# Substitutions in a minibinder against a bacterial DUF1398 protein

The target is a bacterial DUF1398 domain-containing protein.

Target sequence: MFKLTEIDDVLNNLGDHADFATIAKKEADLGVQHFQYDVATGATTYFGENGYLVERRTNGLAVRVAREEDAAAVEQIAKQYIAGQLALADAVKQFAKAGCQAWTANLKRHIVDFSGDEGKIMAAVTF

Starting binder sequence: MELKFKGALVSESVNYPNGRFFEFIAVPLKFREEFEEAIEEFVEDLLKELNVEEYEEEKIRSNLYLIRVGDVEIVVKELEGYIIVSVAR

The predicted pose of the binder on its target:
Amino acid sequence: MFKLTEIDDVLNNLGDHADFATIAKKEADLGVQHFQYDVATGATTYFGENGYLVERRTNGLAVRVAREEDAAAVEQIAKQYIAGQLALADAVKQFAKAGCQAWTANLKRHIVDFSGDEGKIMAAVTF
Amino acid sequence: MELKFKGALVSESVNYPNGRFFEFIAVPLKFREEFEEAIEEFVEDLLKELNVEEYEEEKIRSNLYLIRVGDVEIVVKELEGYIIVSVAR
Repeated sequence: MFKLTEIDDVLNNLGDHADFATIAKKEADLGVQHFQYDVATGATTYFGENGYLVERRTNGLAVRVAREEDAAAVEQIAKQYIAGQLALADAVKQFAKAGCQAWTANLKRHIVDFSGDEGKIMAAVTF
Repeated sequence: MELKFKGALVSESVNYPNGRFFEFIAVPLKFREEFEEAIEEFVEDLLKELNVEEYEEEKIRSNLYLIRVGDVEIVVKELEGYIIVSVAR
């Protein structure tokens, strides 16, 4: 099962120059099946087989999420972010203003769901 | 101080070269009552260890709250059948 340090290695060695799909493939090769990024904490929870998980915190990215939800804004931000046109730090600020609380990347189906209050899906983007 | 809870299934910690420390533990929801007692004791022990008289607690949403003891931040989150506790210092 994958370790926190292995996830760190993927992100630290590839994050500046790799698109979302390339990073996702490396994570899937480690055994990650899906992960959820939480905007309020800047933490990512990576899930593997049989309920196995690893939690990783990205320093300095925690942002308060607005109560009002704007699904159209979330969809536009999501497309830019997944396409590599928007860095994570800038993306989380925009997601937070639009009411996006988290996103879940399914590495088998190549879909990222962006969710608001109570897990309501606001947008979905393929990669 | 190590993060130790009865019933924990996963625990991992990392010391980064810059002196920063991160640790997490995942506790199945069936151990919620034991977790609630253990987190109180953990915070109490942290107060003593850090020589701090009080801590801050903030509820962010129904399944997520934060505890700050001095410069230590504890995140408690419920996700996919687990209580996930992480500590950064």

Every structure and binding outcome described here is a computed prediction, not a measurement.

## F22Y

Binder Phe22, on strand 2, rests against the target's Leu4, Glu55, Arg56 and Arg57. How does the F22Y mutant bind compared with its parent, the starting design?

It is predicted to bind about as well, so the parent, meaning the best design so far, is unchanged. Tyr22 keeps the same neighbours and hydrogen bonds to the backbone and side chain of target Glu55, while binder Val10 meets target Tyr52. The new bonds may only repay the cost of taking the hydroxyl out of water.

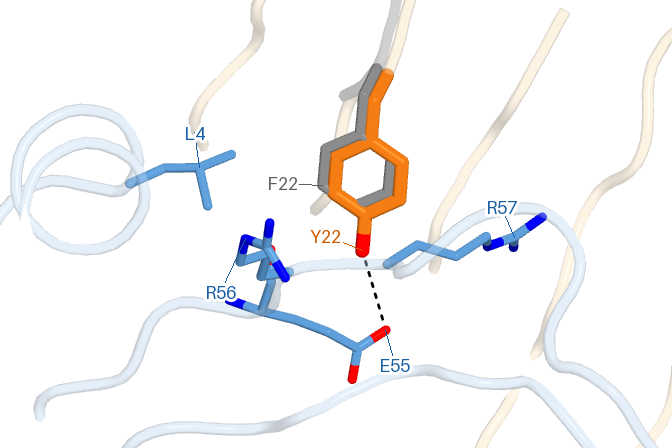
F22Y, with the old side chain in gray, the new one in orange and target Leu4, Glu55, Arg56 and Arg57 in blue. Throughout, dashed lines are the polar contacts of just the one model drawn; a bond that most other predictions lack is treated as absent in the text.

## V14I

On strand 1, binder Val14 touches target Leu4. Would V14I strengthen the binder's grip?

No, predicted binding stays roughly where it was, and Val14 remains. Isoleucine keeps the Leu4 contact and reaches target Asp8, and binder Val10 again meets target Tyr52. An extra methyl group beside a charged residue probably adds little.

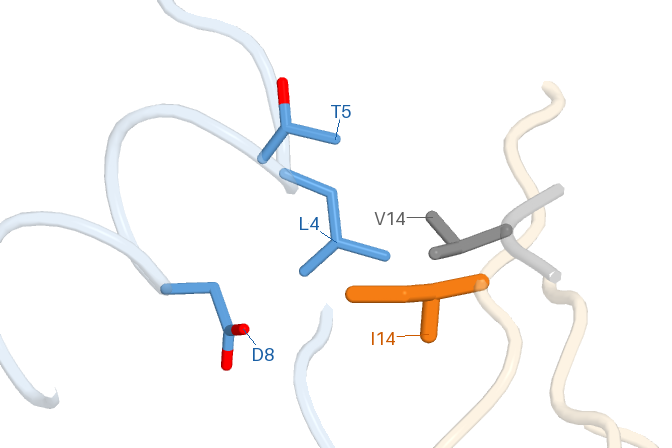
V14I beside target Leu4, Thr5 and Asp8.

## L64K

Binder Leu64, on strand 4, lies against target Thr41. If the binder carried L64K, would it hold the target more firmly?

No, less firmly in the prediction, so Leu64 stays. Lys64 leaves Thr41 for a salt bridge with target Asp38, while binder Arg61 loses its own bridge to Asp38 and settles against target Gln101. The lysine seems to displace an existing charge pair while giving up the leucine's packing.

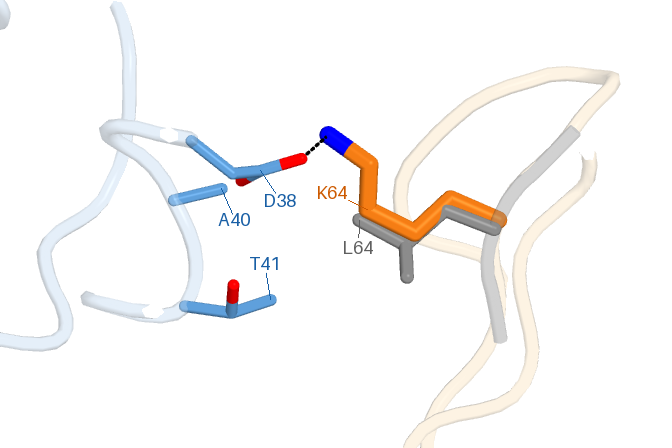
L64K with target Asp38, Ala40 and Thr41.

## R61S

Binder Arg61, on strand 3, forms a salt bridge with target Asp38. Does R61S make the binder less effective?

Yes, it is predicted to bind less effectively, and the parent stands. Ser61 only grazes target Gln101 and Asp117. Short and uncharged, serine presumably cannot replace the arginine's pairing with Asp38.

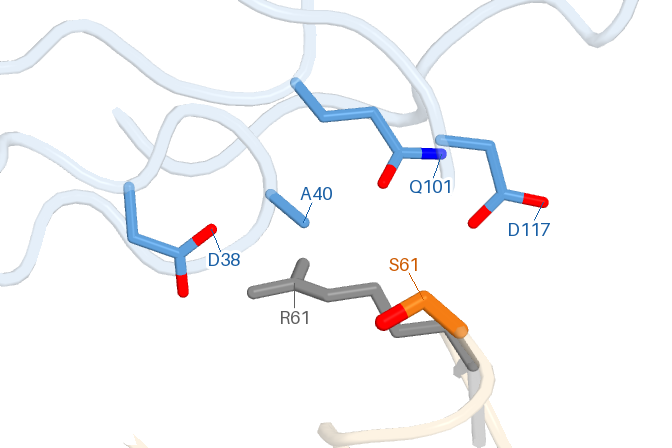
R61S with target Asp38, Ala40, Gln101 and Asp117.

## R61T

Threonine is another replacement for binder Arg61, the partner of target Asp38. With R61T, is binding tightened or loosened?

Loosened, by the look of the model, so Arg61 is retained. Thr61 leans on target Gln101. Target Asp38 now touches binder Leu64 and pairs with binder Lys77, while binder Glu12 loses its packing against target Leu4. Both small polar replacements fall short, which suggests that this position needs arginine's reach and charge.

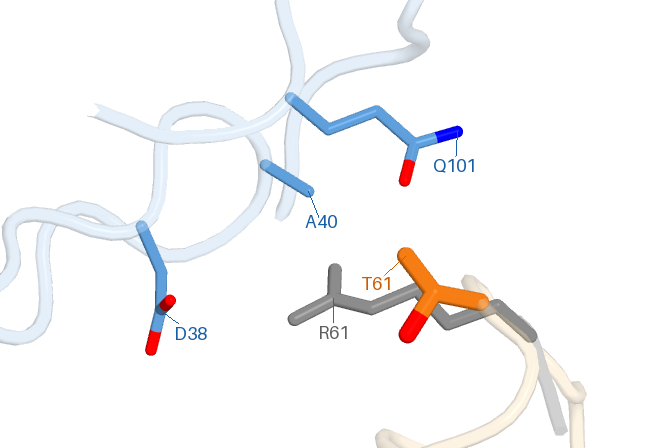
R61T near target Asp38, Ala40 and Gln101.

## V10Y

Binder Val10, on strand 1, only brushes target Leu53. How does the V10Y mutant bind compared with the parent?

It is predicted to bind more tightly and becomes the new parent. Tyr10 lies against target Gly51 and Tyr52. The long aromatic side chain probably spans a gap that valine leaves open, covering more of the target's strand.

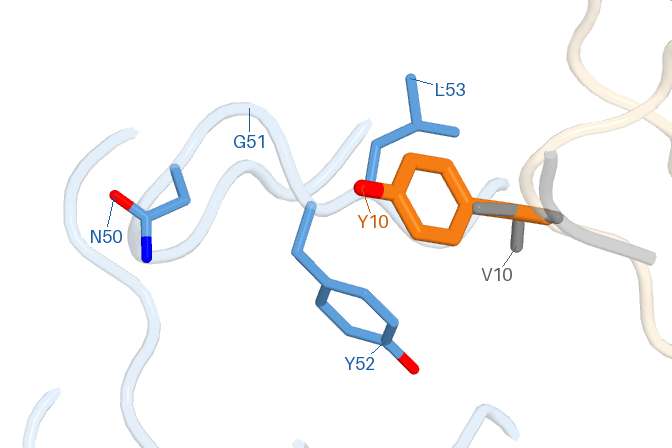
V10Y alongside target Asn50, Gly51, Tyr52 and Leu53.

## V75Q

On strand 5, binder Val75 contacts target Thr41. Would V75Q strengthen the grip on the target?

No, computed binding is about level with the parent's, and Val75 is kept. Gln75 still touches Thr41, hydrogen bonds to its backbone and reaches target Arg57. Binder Ser62 also gains a hydrogen bond to target Glu118. These polar contacts may be worth little more than the bonds to water that they replace.

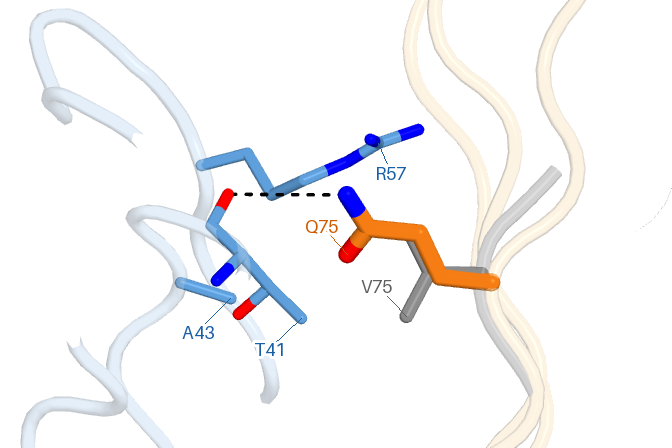
V75Q with target Thr41, Ala43 and Arg57.

## V14F

Binder Val14 sits against target Leu4, a helix residue. If the binder carried V14F, would it hold on more firmly?

No, the modelled hold is less firm, so Val14 stays. Phe14 contacts target Thr5 and Asp8 instead of Leu4. Binder Tyr16 loses its hydrogen bond to Asp8, although binder Ser86 gains one to target Glu55. The ring appears too bulky for a spot that accepts valine or isoleucine.

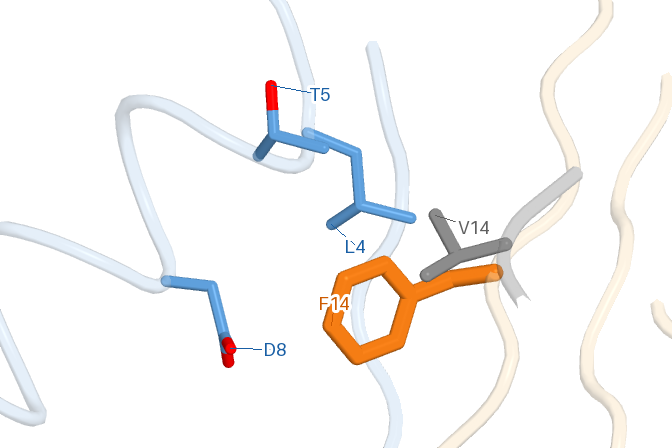
V14F next to target Leu4, Thr5 and Asp8.

## A26M

Binder Ala26, on strand 2, touches target Leu53. Does A26M render the binder less effective?

Yes, far less effective in the prediction, and the substitution is dropped. Met26 still touches Leu53, but target Gly51 now meets binder Tyr82 in place of Tyr10. Binder Glu12 gains a hydrogen bond to the backbone of target Thr5, and binder Phe24 reaches target Leu4. The longer side chain may crowd a snug site and shift its neighbours, though the contacts alone do not explain so large a loss.

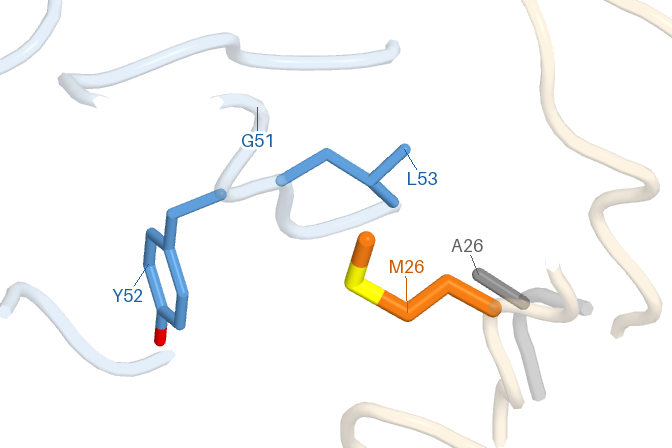
A26M with target Gly51, Tyr52 and Leu53.

## F24L

Binder Phe24, also on strand 2, lies across target Leu53, Val54 and Glu55. Does F24L tighten binding or loosen it?

It loosens predicted binding greatly, so Phe24 remains. Leu24 keeps Val54 and Glu55 but misses Leu53. Binder Tyr10 also parts from target Gly51, binder Glu12 from target Lys3, and binder Tyr16 loses its hydrogen bond to target Asp8. The broad ring probably helps seat this whole side of the binder's sheet.

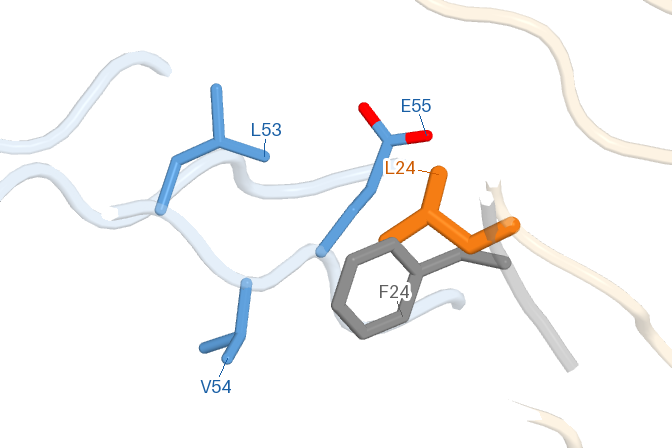
F24L opposite target Leu53, Val54 and Glu55.

## S86Y

On strand 6, binder Ser86 hydrogen bonds to target Arg57. Would S86Y give a stronger grip?

No, the expected grip is much the same, and the parent is unchanged. Tyr86 trades the hydrogen bond for packing against target Ala43 and Glu55, while binder Val75 loses touch with target Thr41. The gains and losses plausibly cancel.

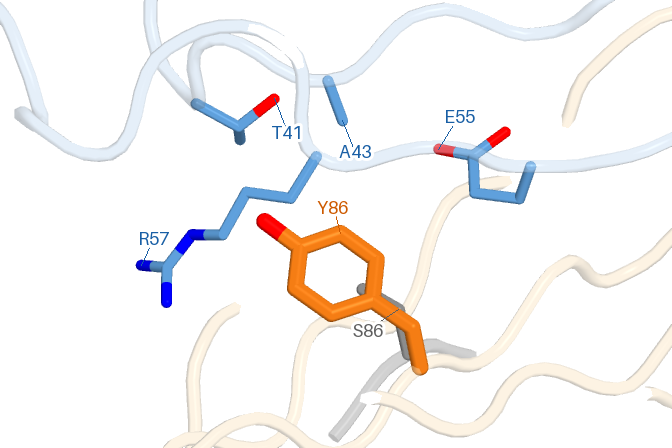
S86Y among target Thr41, Ala43, Glu55 and Arg57.

## Y10E

The parent's Tyr10 covers target Gly51 and Tyr52. Would a binder with Y10E hold the target more firmly?

No, it is predicted to hold less firmly, so Tyr10 is kept. Glu10 reaches Tyr52 but no longer Gly51. A flexible, charged side chain seems a poor stand-in for the ring's flat surface.

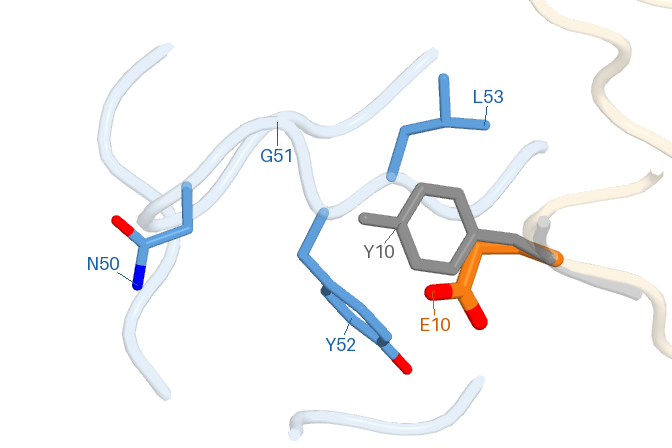
Y10E with target Asn50, Gly51, Tyr52 and Leu53.

## E80I

Binder Glu80, in a loop, hydrogen bonds to target His34 and nestles against both it and target Phe47. Does E80I leave the binder less effective?

Yes, computed binding is much weaker, and Glu80 stays. Ile80 keeps only the Phe47 contact, while binder Ala88 comes to touch target Arg57. Isoleucine's side chain cannot hydrogen bond, so losing His34 is the likely cause. A branched hydrophobic residue may also suit the loop poorly.

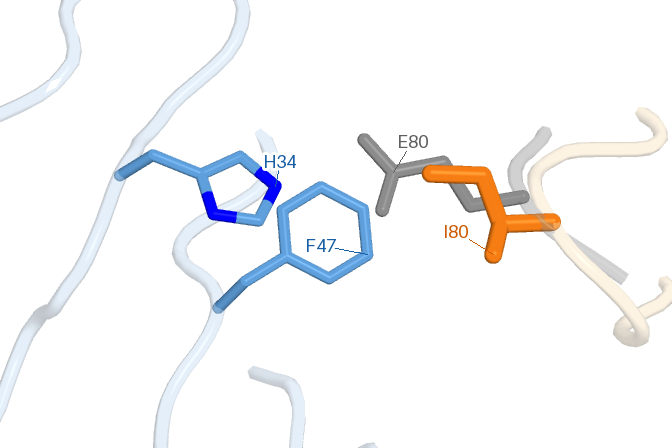
E80I beside target His34 and Phe47.

## Y10H

Histidine puts a smaller ring in place of binder Tyr10, which rests on target Gly51 and Tyr52. With Y10H, is binding tightened or loosened?

Loosened, according to the prediction, and the parent keeps Tyr10. His10 makes no lasting contact with the target, although binder Tyr82 picks up Gly51. Taken with valine and glutamate, this suggests that the site rewards tyrosine's combination of length and ring surface.

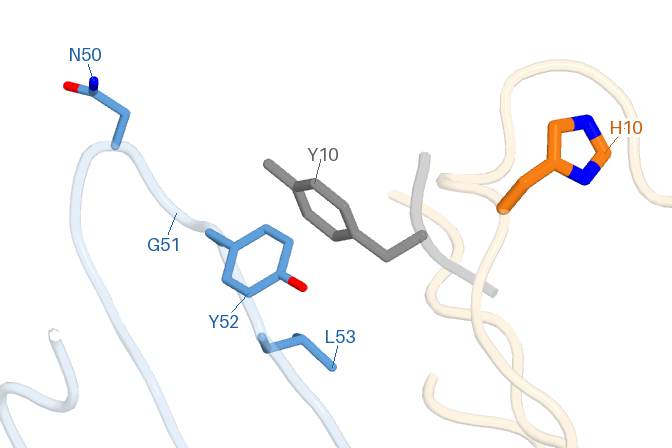
Y10H near target Asn50, Gly51, Tyr52 and Leu53.

## I84Y

Binder Ile84, on strand 6, presses against target Leu53 and Glu55. How does the I84Y mutant compare with the parent in binding?

It is predicted to bind far more weakly, so Ile84 is retained. The mutant cannot be placed reliably on the target, which leaves no contacts to interpret. One possibility is that tyrosine is too large for the space and keeps the two surfaces apart.

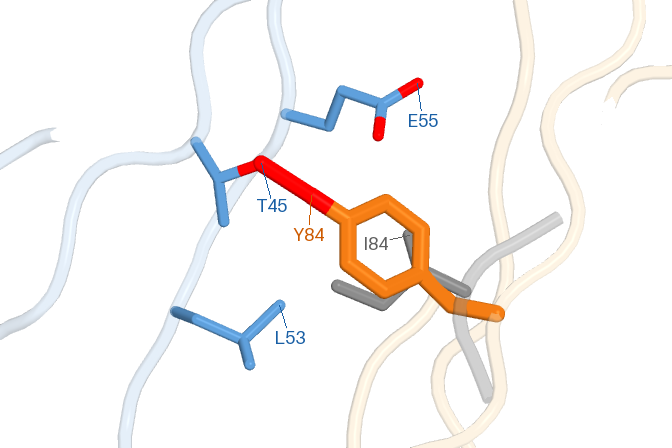
I84Y with target Thr45, Leu53 and Glu55.

## Y82R

Binder Tyr82, on strand 6, hydrogen bonds to the backbone of target Gly51 and touches target Leu53. Would Y82R strengthen the binder's grip?

Yes, it strengthens predicted binding, and this mutant becomes the parent. Arg82 preserves both interactions and also lies against Gly51. Its flexible stem can probably follow Leu53 while its tip, a good hydrogen bond donor, fits more closely against the target's backbone.

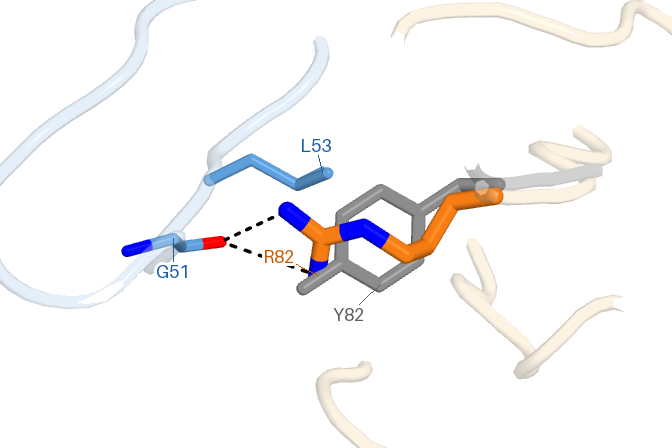
Y82R alongside target Gly51 and Leu53.

## E73D

On strand 5, binder Glu73 forms a salt bridge with target Arg57. If the binder carried E73D, would its hold be firmer?

No, the modelled hold is about as firm as before, and Glu73 stays. The shorter Asp73 hardly reaches Arg57. Meanwhile, binder Ser86 gains a backbone hydrogen bond with Arg57, and binder Tyr10 touches target Leu53. Either the salt bridge contributes little or these contacts make up for it.

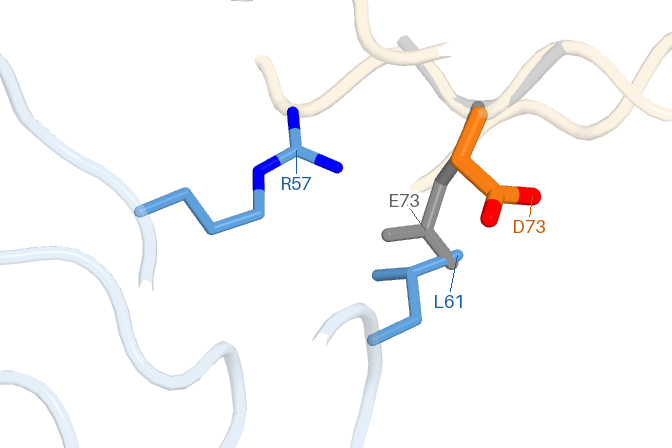
E73D with target Arg57 and Leu61.

## V10Y+Y82R

The best design overall carries V10Y+Y82R. It is predicted to bind far better than the starting design, and its interface is modelled with confidence.

Final binder sequence: MELKFKGALYSESVNYPNGRFFEFIAVPLKFREEFEEAIEEFVEDLLKELNVEEYEEEKIRSNLYLIRVGDVEIVVKELEGRIIVSVAR

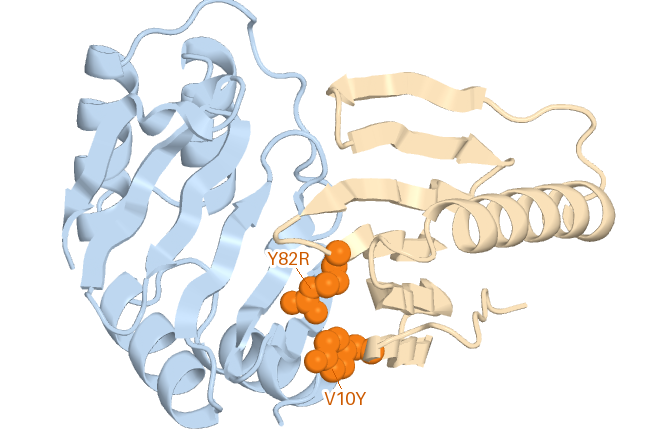
The final complex, with the target in pale blue, the binder in pale orange and the V10Y+Y82R side chains as orange spheres.

## What does this target want from a binder?

The predictions favor a sheet that fits closely over the target's strand from Gly51 to Arg57. Around target Leu53, that means a broad ring at binder position 24, a small residue at 26 and a branched aliphatic one at 84. Both improvements lie near target Gly51, where the binder does best with tyrosine at 10 and arginine at 82.

Farther out, the predictions favor binder Glu80 bonded to target His34, binder Arg61 paired with target Asp38, leucine at 64 against target Thr41, and valine or isoleucine at 14 against target Leu4. Binder positions 22, 73, 75 and 86 tolerate the substitutions tried, and extra hydrogen bonds there bring no clear predicted gain.

The changes to avoid in the binder are much bulkier side chains at 14, 26 or 84, smaller ones at 10 or 24, removal of the polar contacts at 61 or 80, and a positive charge at 64 that may compete with Arg61.